User: The target is a HutD family protein from Ignatzschineria: MELIRYSALEEKPWKNGLGTTREIVIWPLDADLSNFEWRVSAASIIFPGHFSHYPEVSRSLGVLSGKSAELKLGETTKTLSYKGEILRFDGGDHAEVLSANGPVLDYNVMSRDKAVSHELNYVSLSKKALYTRRGDFTLITVFNACDLIVAGNVVPMAEFDSVLFKERDAVEFSFENDQDTVDMLVTEIWNEA

The starting binder is a nanobody: QVQLVESGGGLVQAGGSLRLSCAASGFTSSTYNEAWFRRAPGKEREFVAAISWKGDYTFYTDSVKGRFTISRDHAKNTVSLQMNSLRPEDTAVYYCAAFRYIDLEGDDDFYWGQGTRVTVSA

The predicted pose of the binder on its target:
């Protein structure tokens, strides 16, 4: 498994100067925006405008922090909000920020339809409860500081840190913190056969 | 074809004011946001300010907040940058830019003007 420190991630500036993207994972590791199989990133929504088009890519959006934004996805208007509905759409369809209520740090999962599928969910896990991962890859991003407990090891995690489980990694793990639950975003990835 | 033409640059003493203008043409849609960037001698181009296509959102880099004002005139299809309380460190070539996509990790639908020079003398 691989631990990914949010604070160590490179902030890649947008050409328009309105924000940055942190790339949490890109797969394969040497891929770029033209040839990735799947990618997870965090970026701030602060300004109205269109999302870039990604034909034959499935997208899911969650929120790491902030309040809310109103999005147009195809012909429907949806609210993107903290621990609200995960918004799922085709990357080739129209997607647009209509308005933002303060900065929203989005959590963007993209998967190329011919390579993989993905499922993004908010998960609130009771401390010490076991999580059983299901995908060929599983990416866990934690909202707050906690300890990952896996295969007899304790791995400290800070706010927005991630852990990537690959096919041969542990299937079950738990978390510990000083709260009742550990809140996280979980991305399950399945290779298309 | 999208074209952006800046004007209003010049020489001004510290503490003075200038108003830059950006005339836009060739847009097939009214949904282009616009921004000002600047490049000081020996430095990389940096963001200054942005305005949404409706004119209802603005954003400024910290070093210009309270001194610079970006505005849009829909009737003239122009965006202006009012620069007050100018400092020698504001000396740069100022570029107008237009963009549609807010998550521009790529280069699509991003257009530059040719630039207008601003020199602020001590």
């Amino acid at each position: 498994m691989e631990l990914i420190r949010y604070s160590a991630l490179e902030e890649k500036p947008w050409k328009n100067g309105l924000g940055t993207t942190r790339e949490i994972v890109i797969w394969p590791l040497d891929a770029d925006l033209s040839n990735f199989e799947w990618r997870v990133s965090a970026a701030s929504i602060i300004f109205p405008g269109h999302f870039s088009h990604y034909p034959e890519v499935s997208r899911s959006l969650g929120v790491l922090s902030g309040k809310s934004a109103e999005l147009k996805l195809g012909e429907t208007t949806k609210t993107l909000s903290y621990k609200g509905e995960i918004l799922r759409f085709d990357g080739g369809d129209h997607a647009e920020v209509l308005s933002a209520n303060g900065p929203v740090l989005d959590y963007n999962v993209m998967s190329r339809d011919k390579a993989v599928s993905h499922e993004l969910n908010y998960v609130s896990l009771s401390k010490k409860a076991l999580y059983t991962r299901r995908g060929d890859f599983t990416l866990i991003t934690v909202f707050n500081a906690c300890d990952l407990i896996v295969a007899g090891n304790v791995v400290p995690m800070a706010e927005f840190d991630s852990v990537l489980f690959k096919e041969r990694d542990a299937v079950e793990f738990s978390f510990e913190n000083d709260q009742d639950t550990v809140d996280m975003l979980v991305t399950e990835i399945w290779n298309e056969a | 074809q999208v074209q952006l033409v800046e004007s209003g640059g010049g020489l001004v003493q510290a503490g003075g004011s200038l108003r830059l203008s950006c005339a836009a043409s060739g847009f097939t849609s009214s949904t282009y946001n616009e921004a000002w960037f600047r490049r000081a001698p020996g430095k990389e181009r940096e963001f200054v300010a942005a305005i949404s296509w409706k004119g209802d959102y603005t954003f400024y880099t910290d070093s210009v907040k309270g001194r610079f004002t970006i505005s849009r005139d829909h009737a003239k299809n122009t965006v202006s940058l009012q620069m007050n309380s100018l400092r020698p460190e504001d000396t740069a070539v100022y570029y107008c830019a237009a963009f549609r996509y807010i998550d521009l990790e790529g280069d699509d639908d991003f257009y530059w003007g040719q630039g207008t020079r601003v020199t602020v003398s001590a």

Where do they meet?

Model: Mainly at two target stretches, Lys15 to Leu18 and Ile46 to His53. The binder's CDR2 covers target Phe47 and Pro48, while CDR3 runs along target His50 and reaches Asn16. Numbering is sequential along each chain, with no antibody scheme. Every structure and effect on binding here is computed rather than measured.

User: The first variant combines Tyr57Thr, Arg100Leu and Ile102Glu. Tyr57 touches target Phe47, Pro48, Ser99 and Ala100; Arg100 touches target His50; Ile102 packs against target Gly49, Phe51 and Val97. True or false: it binds about as well as the start?

Model: False; it is predicted to bind far worse, so the start remains the running best. No reliable pose emerges. Burying a carboxylate among nonpolar residues may be costly, but no replacement is isolated.

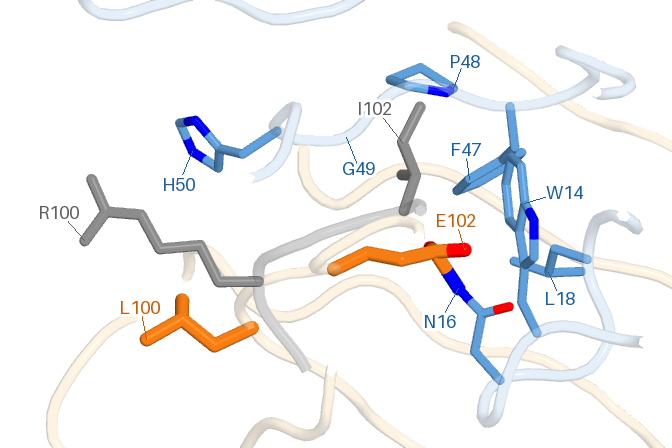
Ile102Glu and Arg100Leu near target Asn16, Phe47 and His50, with old side chains gray, new ones orange and target residues blue. In every panel, a dashed line is a polar contact in that particular model; the text counts only contacts that most of the models share.

User: Evaluate Arg100Leu alone. The CDR3 arginine lies against target His50, and their backbones hydrogen-bond.

Model: It is predicted to outperform the start and becomes the running best. Leucine keeps both contacts, so charge seems unnecessary here. The contacts don't explain the gain, especially as binder Asp107 loses its salt bridge to target Lys15.

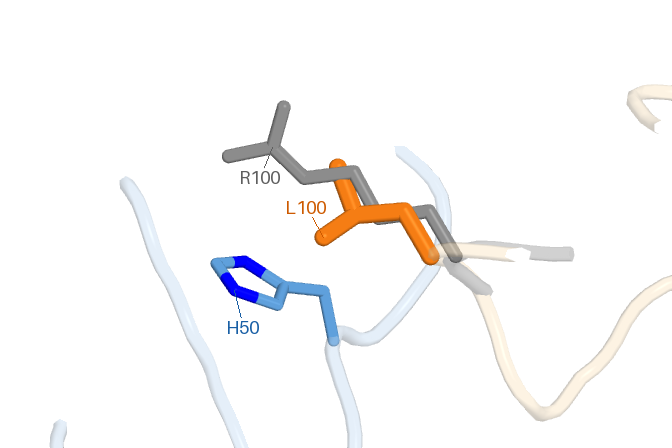
Arg100Leu beside target His50.

User: Next come Tyr57Gln, Leu100Asn and Leu104His. Tyr57 meets target Phe47, Pro48 and Ala100, and the leucines meet target His50 and Lys15, respectively. Stronger or weaker?

Model: Far weaker in the prediction. Gln57 retains only target Pro48, Asn100 preserves the leucine's contacts, and His104 loses the backbone hydrogen bond to target Lys15. Loosening two loops at once may explain it.

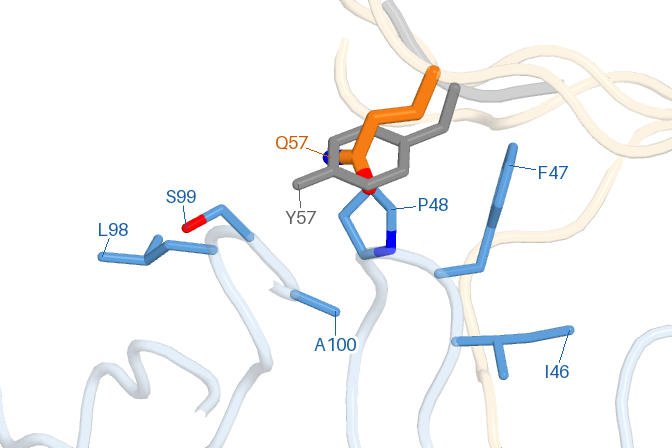
Tyr57Gln near target Phe47, Pro48 and Ala100.

User: Evaluate Ile102Arg, at the position enclosed by target Gly49, Phe51 and Val97: better binder, worse or equivalent?

Model: A worse predicted binder, so it is set aside. Arginine adds packing with target Trp14, a hydrogen bond to the target's Ser44 backbone and a salt bridge to target Asp106. However, binder Asp103 loses packing with target Phe51 and Ser52. With these neighbors, the gains may not repay the cost of burying a charge.

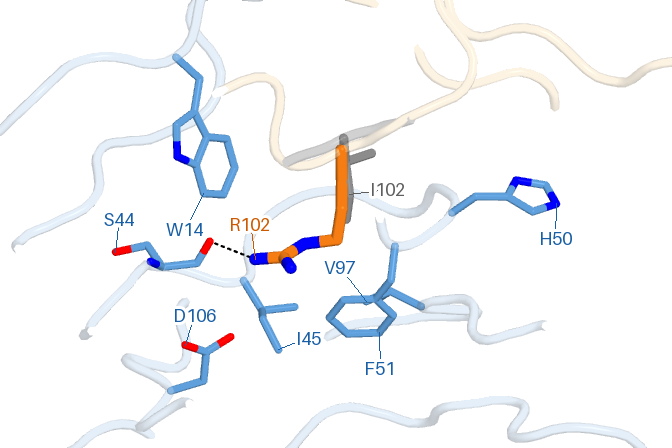
Ile102Arg among target Trp14, Ser44 and Asp106.

User: Take Phe59Asp, Phe99Tyr and Glu105Leu. Phe59 covers target Leu18, Ile46 and Phe47; Phe99 covers target Asn16 and Leu18; Glu105 touches target Thr21 and pairs with Arg39. This variant and the running best bind about equally: true or false?

Model: False; computed binding is much worse, with no dependable pose. Aspartate against a hydrophobic patch and the removal of a salt bridge are both plausible causes.

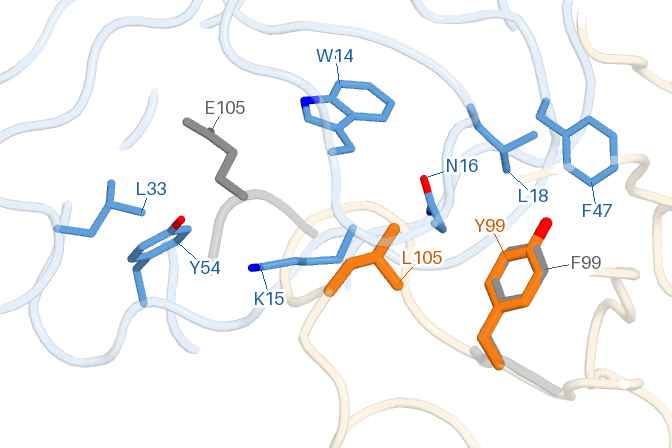
Glu105Leu and Phe99Tyr, laid onto the earlier design's pose, near target Trp14, Asn16 and Leu18.

User: How do Tyr57Ser, Ile102His and Asp103Glu affect the binder? Tyr57 rests on target Phe47 and Pro48, and Ile102 on target Phe51 and Val97. Asp103 touches target Trp14 and Phe51 and hydrogen-bonds to target Ser52.

Model: The variant is expected to underperform by a wide margin. His102 keeps the isoleucine's contacts, but Ser57 holds only target Pro48, and Glu103 only target Trp14. The lost ring packing and hydrogen bonds probably go uncompensated.

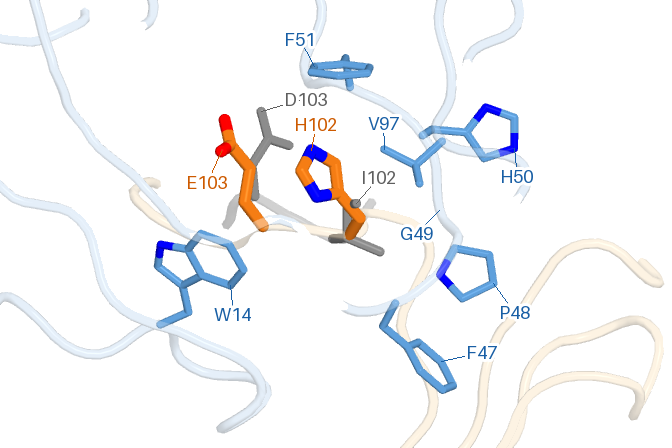
Ile102His and Asp103Glu near target Trp14, Phe51 and Val97.

User: Ile102Met puts a flexible chain where isoleucine meets target Gly49, Phe51 and Val97. Stronger or weaker?

Model: Weaker, as modelled. Methionine reaches target Trp14 and Ile45 but leaves Val97, and binder Tyr101 loses its backbone hydrogen bond to target Asn16. Hydrophobicity alone seems insufficient in this pocket.

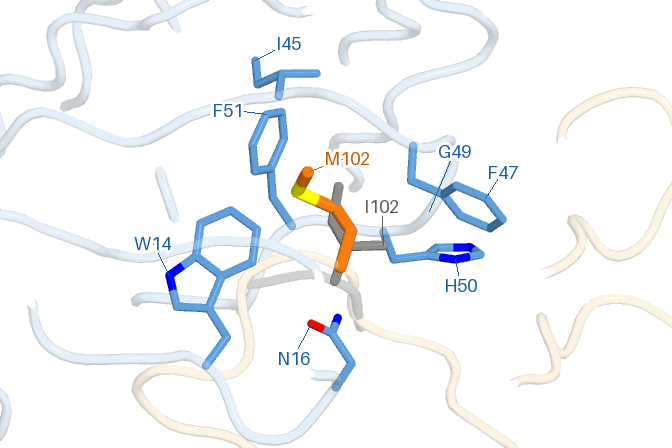
Ile102Met among target Trp14, Ile45 and Phe51.

User: Evaluate Ile102Arg, Asp103Glu and Leu104Val together. Ile102 occupies that pocket, Asp103 bonds to target Ser52, and Leu104 lies along target Lys15. Better, worse or equivalent?

Model: A better predicted binder, and all three replacements carry forward. Arg102 again reaches target Ser44 and Asp106. Glu103 trades target Ser52 for a hydrogen bond to Thr21, and Val104 adds packing with target Asn16, although binder Glu105 loses target Thr21 and Arg39. Since arginine alone fares worse, its new neighbors may help the loop accommodate it.

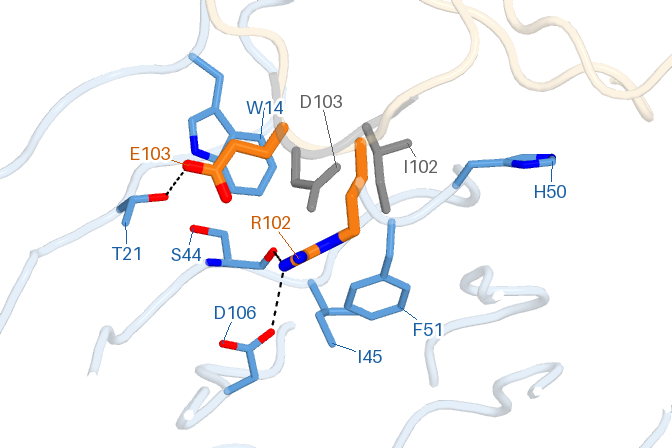
Ile102Arg and Asp103Glu near target Trp14, Thr21 and Asp106.

User: Asn33Pro replaces a CDR1 residue that touches target Phe47 and hydrogen-bonds to the target's Pro48 backbone. Binding stays about equal: true or false?

Model: False; predicted binding is far worse. Proline makes no lasting target contact, and binder Leu100 stops packing against target His50. Proline cannot donate the hydrogen bond and may also distort the backbone.

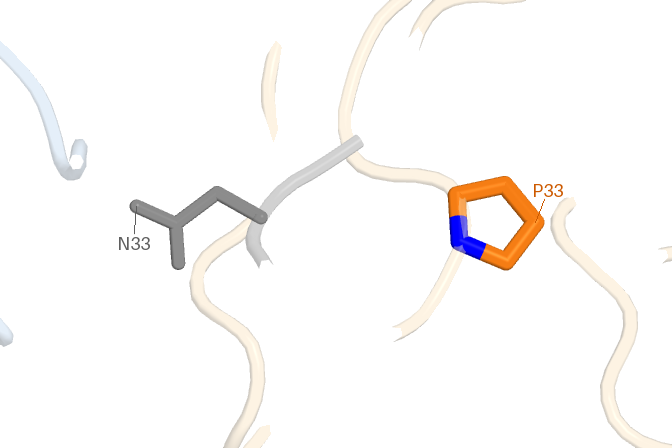
Asn33Pro, with the old binder laid onto the new pose.

User: Evaluate Phe99Tyr, Tyr101Ser and Arg102Tyr against the running best. Phe99 touches target Asn16 and Leu18, Tyr101 spans target His50 to Ser52, and Arg102 pairs with target Asp106.

Model: The variant is predicted to fall far short. Tyr99 keeps the same partners, Ser101 only grazes the target, and Tyr102 fills the pocket with a hydrogen bond in place of the salt bridge. Losing the ring at 101 or the charge at 102 could each contribute.

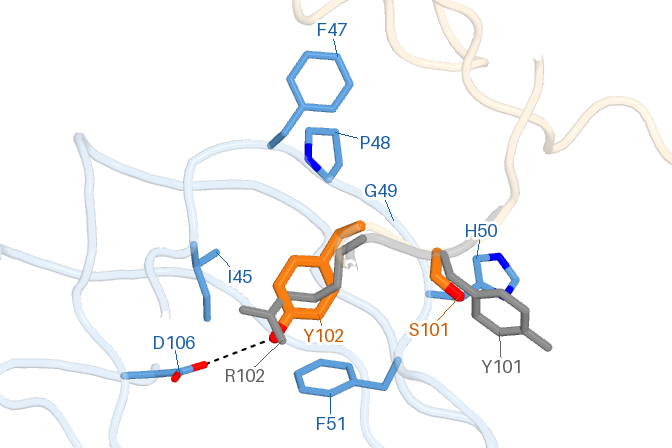
Arg102Tyr and Tyr101Ser near target His50, Phe51 and Asp106.

User: Ser52Phe enlarges a binder CDR2 residue that sits against target Phe47 and Pro48. Stronger or weaker?

Model: Much weaker, by computation. The ring touches target Leu18 and Phe47 but not Pro48, and binder Asn33 and Ala50 lose their hold on the target's Phe47 region. Despite new contacts elsewhere, the bulk probably disrupts a close fit.

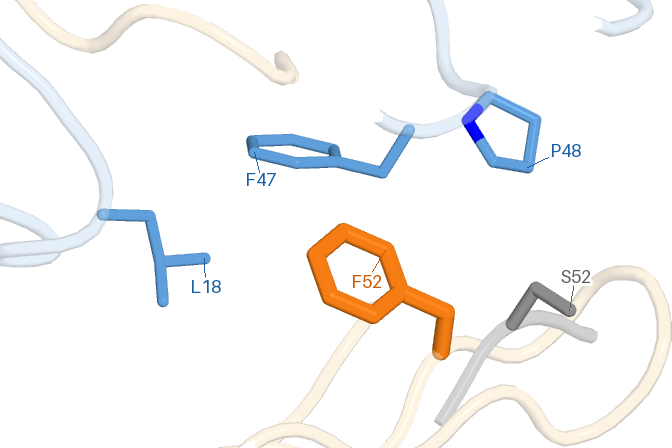
Ser52Phe beside target Leu18, Phe47 and Pro48.

User: Evaluate Glu105Tyr, where the CDR3 glutamate now only brushes target Lys15 and Leu33: better, worse or equivalent?

Model: Better in the prediction, making it the running best. Tyrosine packs against target Lys12 and Trp14 and hydrogen-bonds to target Thr21. A broad ring with a polar tip seems to put a nearly idle position to use.

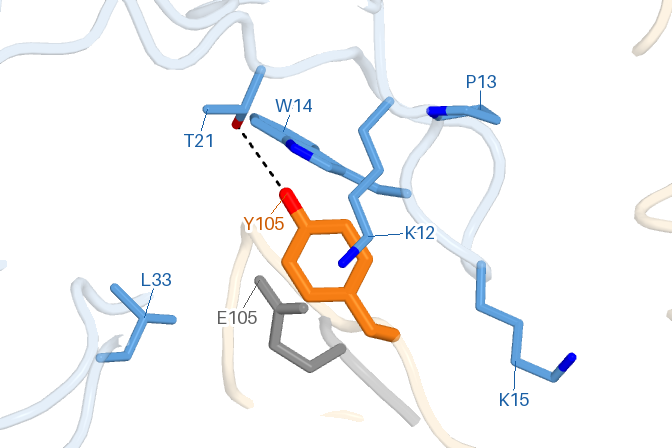
Glu105Tyr near target Lys12, Trp14 and Thr21.

User: Consider Tyr57Gln, Leu100Gln and Arg102Lys. Tyr57 covers target Phe47 and Pro48, Leu100 meets target His50, and Arg102 bonds to target Ser44 and Asp106. True or false: binding is about unchanged?

Model: False; it is computed to be far worse, and the pose is too uncertain to read. Lysine keeps the charge but may miss arginine's hydrogen-bonding geometry, while Gln57 lacks a ring. Their shares can't be separated.

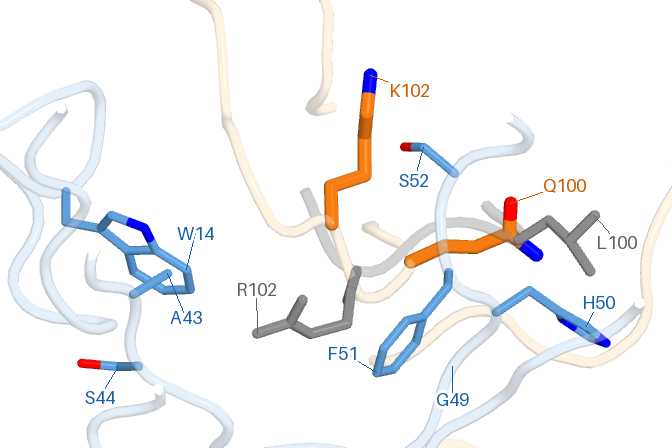
Arg102Lys and Leu100Gln near target Trp14, Ser44 and His50.

User: How does a variant with Phe59Trp, Tyr101Ser and Phe110Thr compare? Phe59 contacts target Leu18, Ile46 and Phe47; Tyr101 lines target His50 to Ser52; Phe110 covers target Lys15 and Asn16.

Model: It is expected to underperform the running best heavily. Trp59 keeps its partners, but Ser101 retains only a backbone hydrogen bond to target Asn16, and Thr110 has no stable contact. Removing two aromatic surfaces is the likely cost.

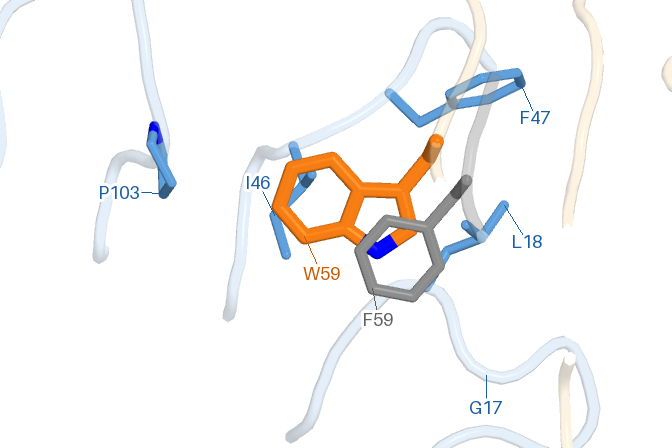
Phe59Trp beside target Leu18, Ile46 and Phe47.

User: Val104Asn changes a residue that packs against target Lys15 and Asn16 and shares a backbone hydrogen bond with that lysine. Stronger or weaker?

Model: Weaker, as predicted. The backbone bond survives but the packing disappears, suggesting that a polar amide suits this surface less than a compact nonpolar group.

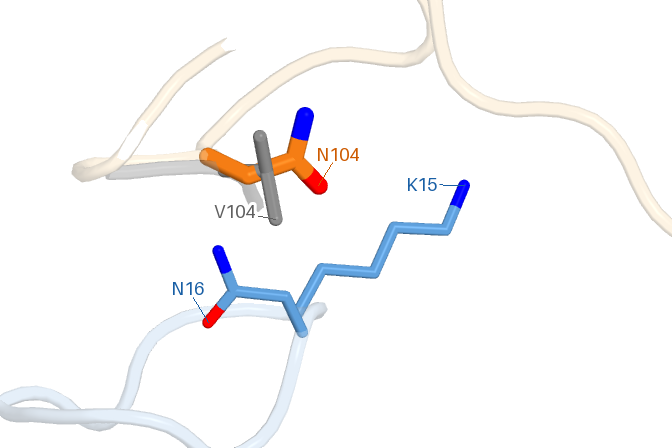
Val104Asn beside target Lys15 and Asn16.

User: Evaluate Tyr57His. The tyrosine touches target Phe47, Pro48 and Ser99 and hydrogen-bonds to the target's Ala100 backbone. Better, worse or equivalent?

Model: Equivalent in the model, so tyrosine stays. Histidine keeps the packing without the hydrogen bond, which suggests that the ring matters more than the hydroxyl.

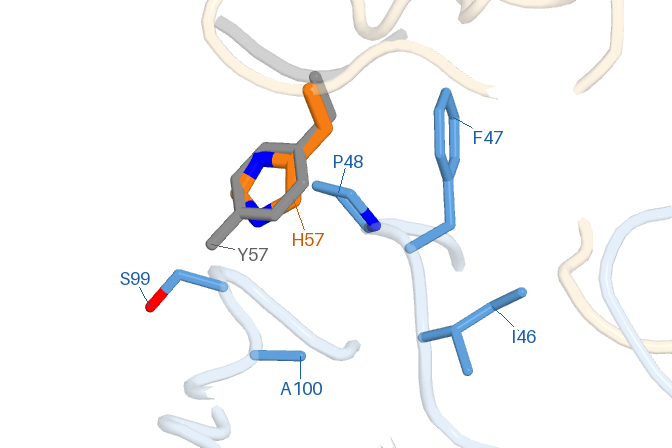
Tyr57His near target Phe47, Pro48, Ser99 and Ala100.

User: Gly106Ala adds a methyl where the binder's CDR3 just skims target Lys15. The variant and the running best bind about equally: true or false?

Model: True, according to the prediction, and glycine stays. Alanine is just as peripheral, so its methyl apparently neither helps nor obstructs.

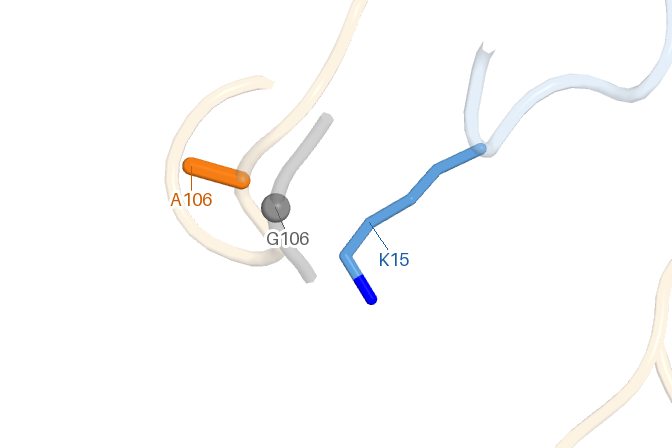
Gly106Ala near target Lys15.

User: Evaluate Arg102Ile, Val104Asn and Tyr105Leu. Arg102 reaches target Trp14, Ser44 and Asp106; Val104 meets target Lys15 and Asn16; Tyr105 meets target Lys12, Trp14 and Thr21.

Model: The variant is predicted to trail the running best by far. Ile102 gives up those three partners, Asn104 loses the valine's packing, and Leu105 still packs but cannot bond to target Thr21. These losses probably add up.

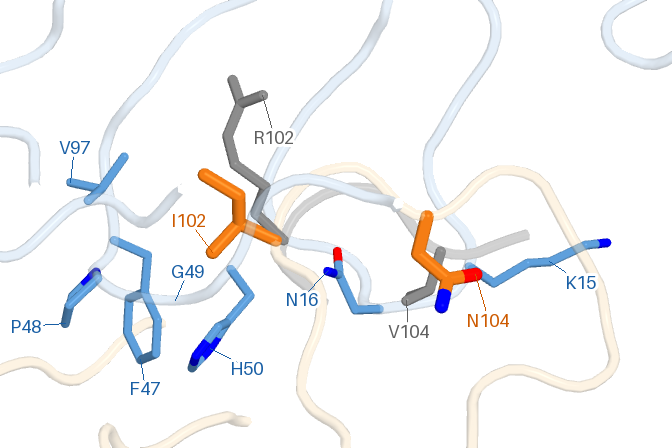
Arg102Ile and Val104Asn near target Lys15, Asn16 and Val97.

User: Which design is best overall?

Model: The one carrying Arg100Leu, Ile102Arg, Asp103Glu, Leu104Val and Glu105Tyr, all in CDR3. It is predicted to bind far better than the start, with a confidently modelled interface.

Its sequence is: QVQLVESGGGLVQAGGSLRLSCAASGFTSSTYNEAWFRRAPGKEREFVAAISWKGDYTFYTDSVKGRFTISRDHAKNTVSLQMNSLRPEDTAVYYCAAFLYREVYGDDDFYWGQGTRVTVSA

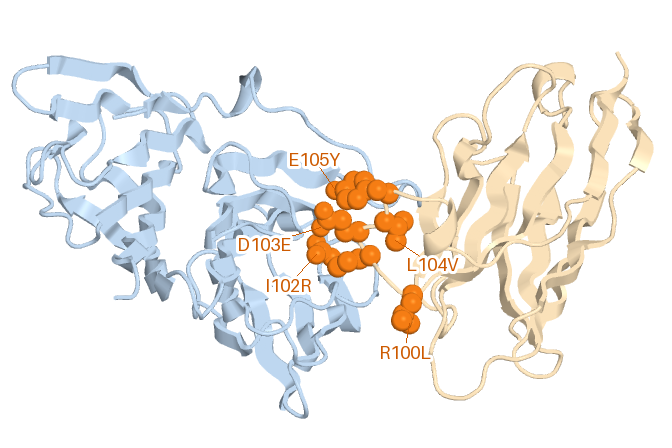
The final complex, with the target pale blue, the binder pale orange and side chains that differ from the start as orange spheres.

User: What does this target want from a binder?

Model: The predictions favor a CDR3 whose backbone hydrogen-bonds to target His50, Asn16 and Lys15. On the binder, they favor leucine over arginine at 100, a compact nonpolar residue at 104, and tyrosine at 105 against target Lys12, Trp14 and Thr21. Arg102, reaching target Asp106, is favored alongside Glu103 and Val104, but not as a lone replacement.

Around target Phe47 and Pro48, they favor the binder's hydrogen-bonding Asn33, small Ser52 and a ring at 57, either tyrosine or histidine. Binder aromatics at 59, 99, 101 and 110 also carry the modelled interface, though they are changed only in combination.

The predictions argue against proline at binder position 33, bulk at 52, methionine at 102 and asparagine at 104, and, less directly, against exchanging interface rings for small polar side chains.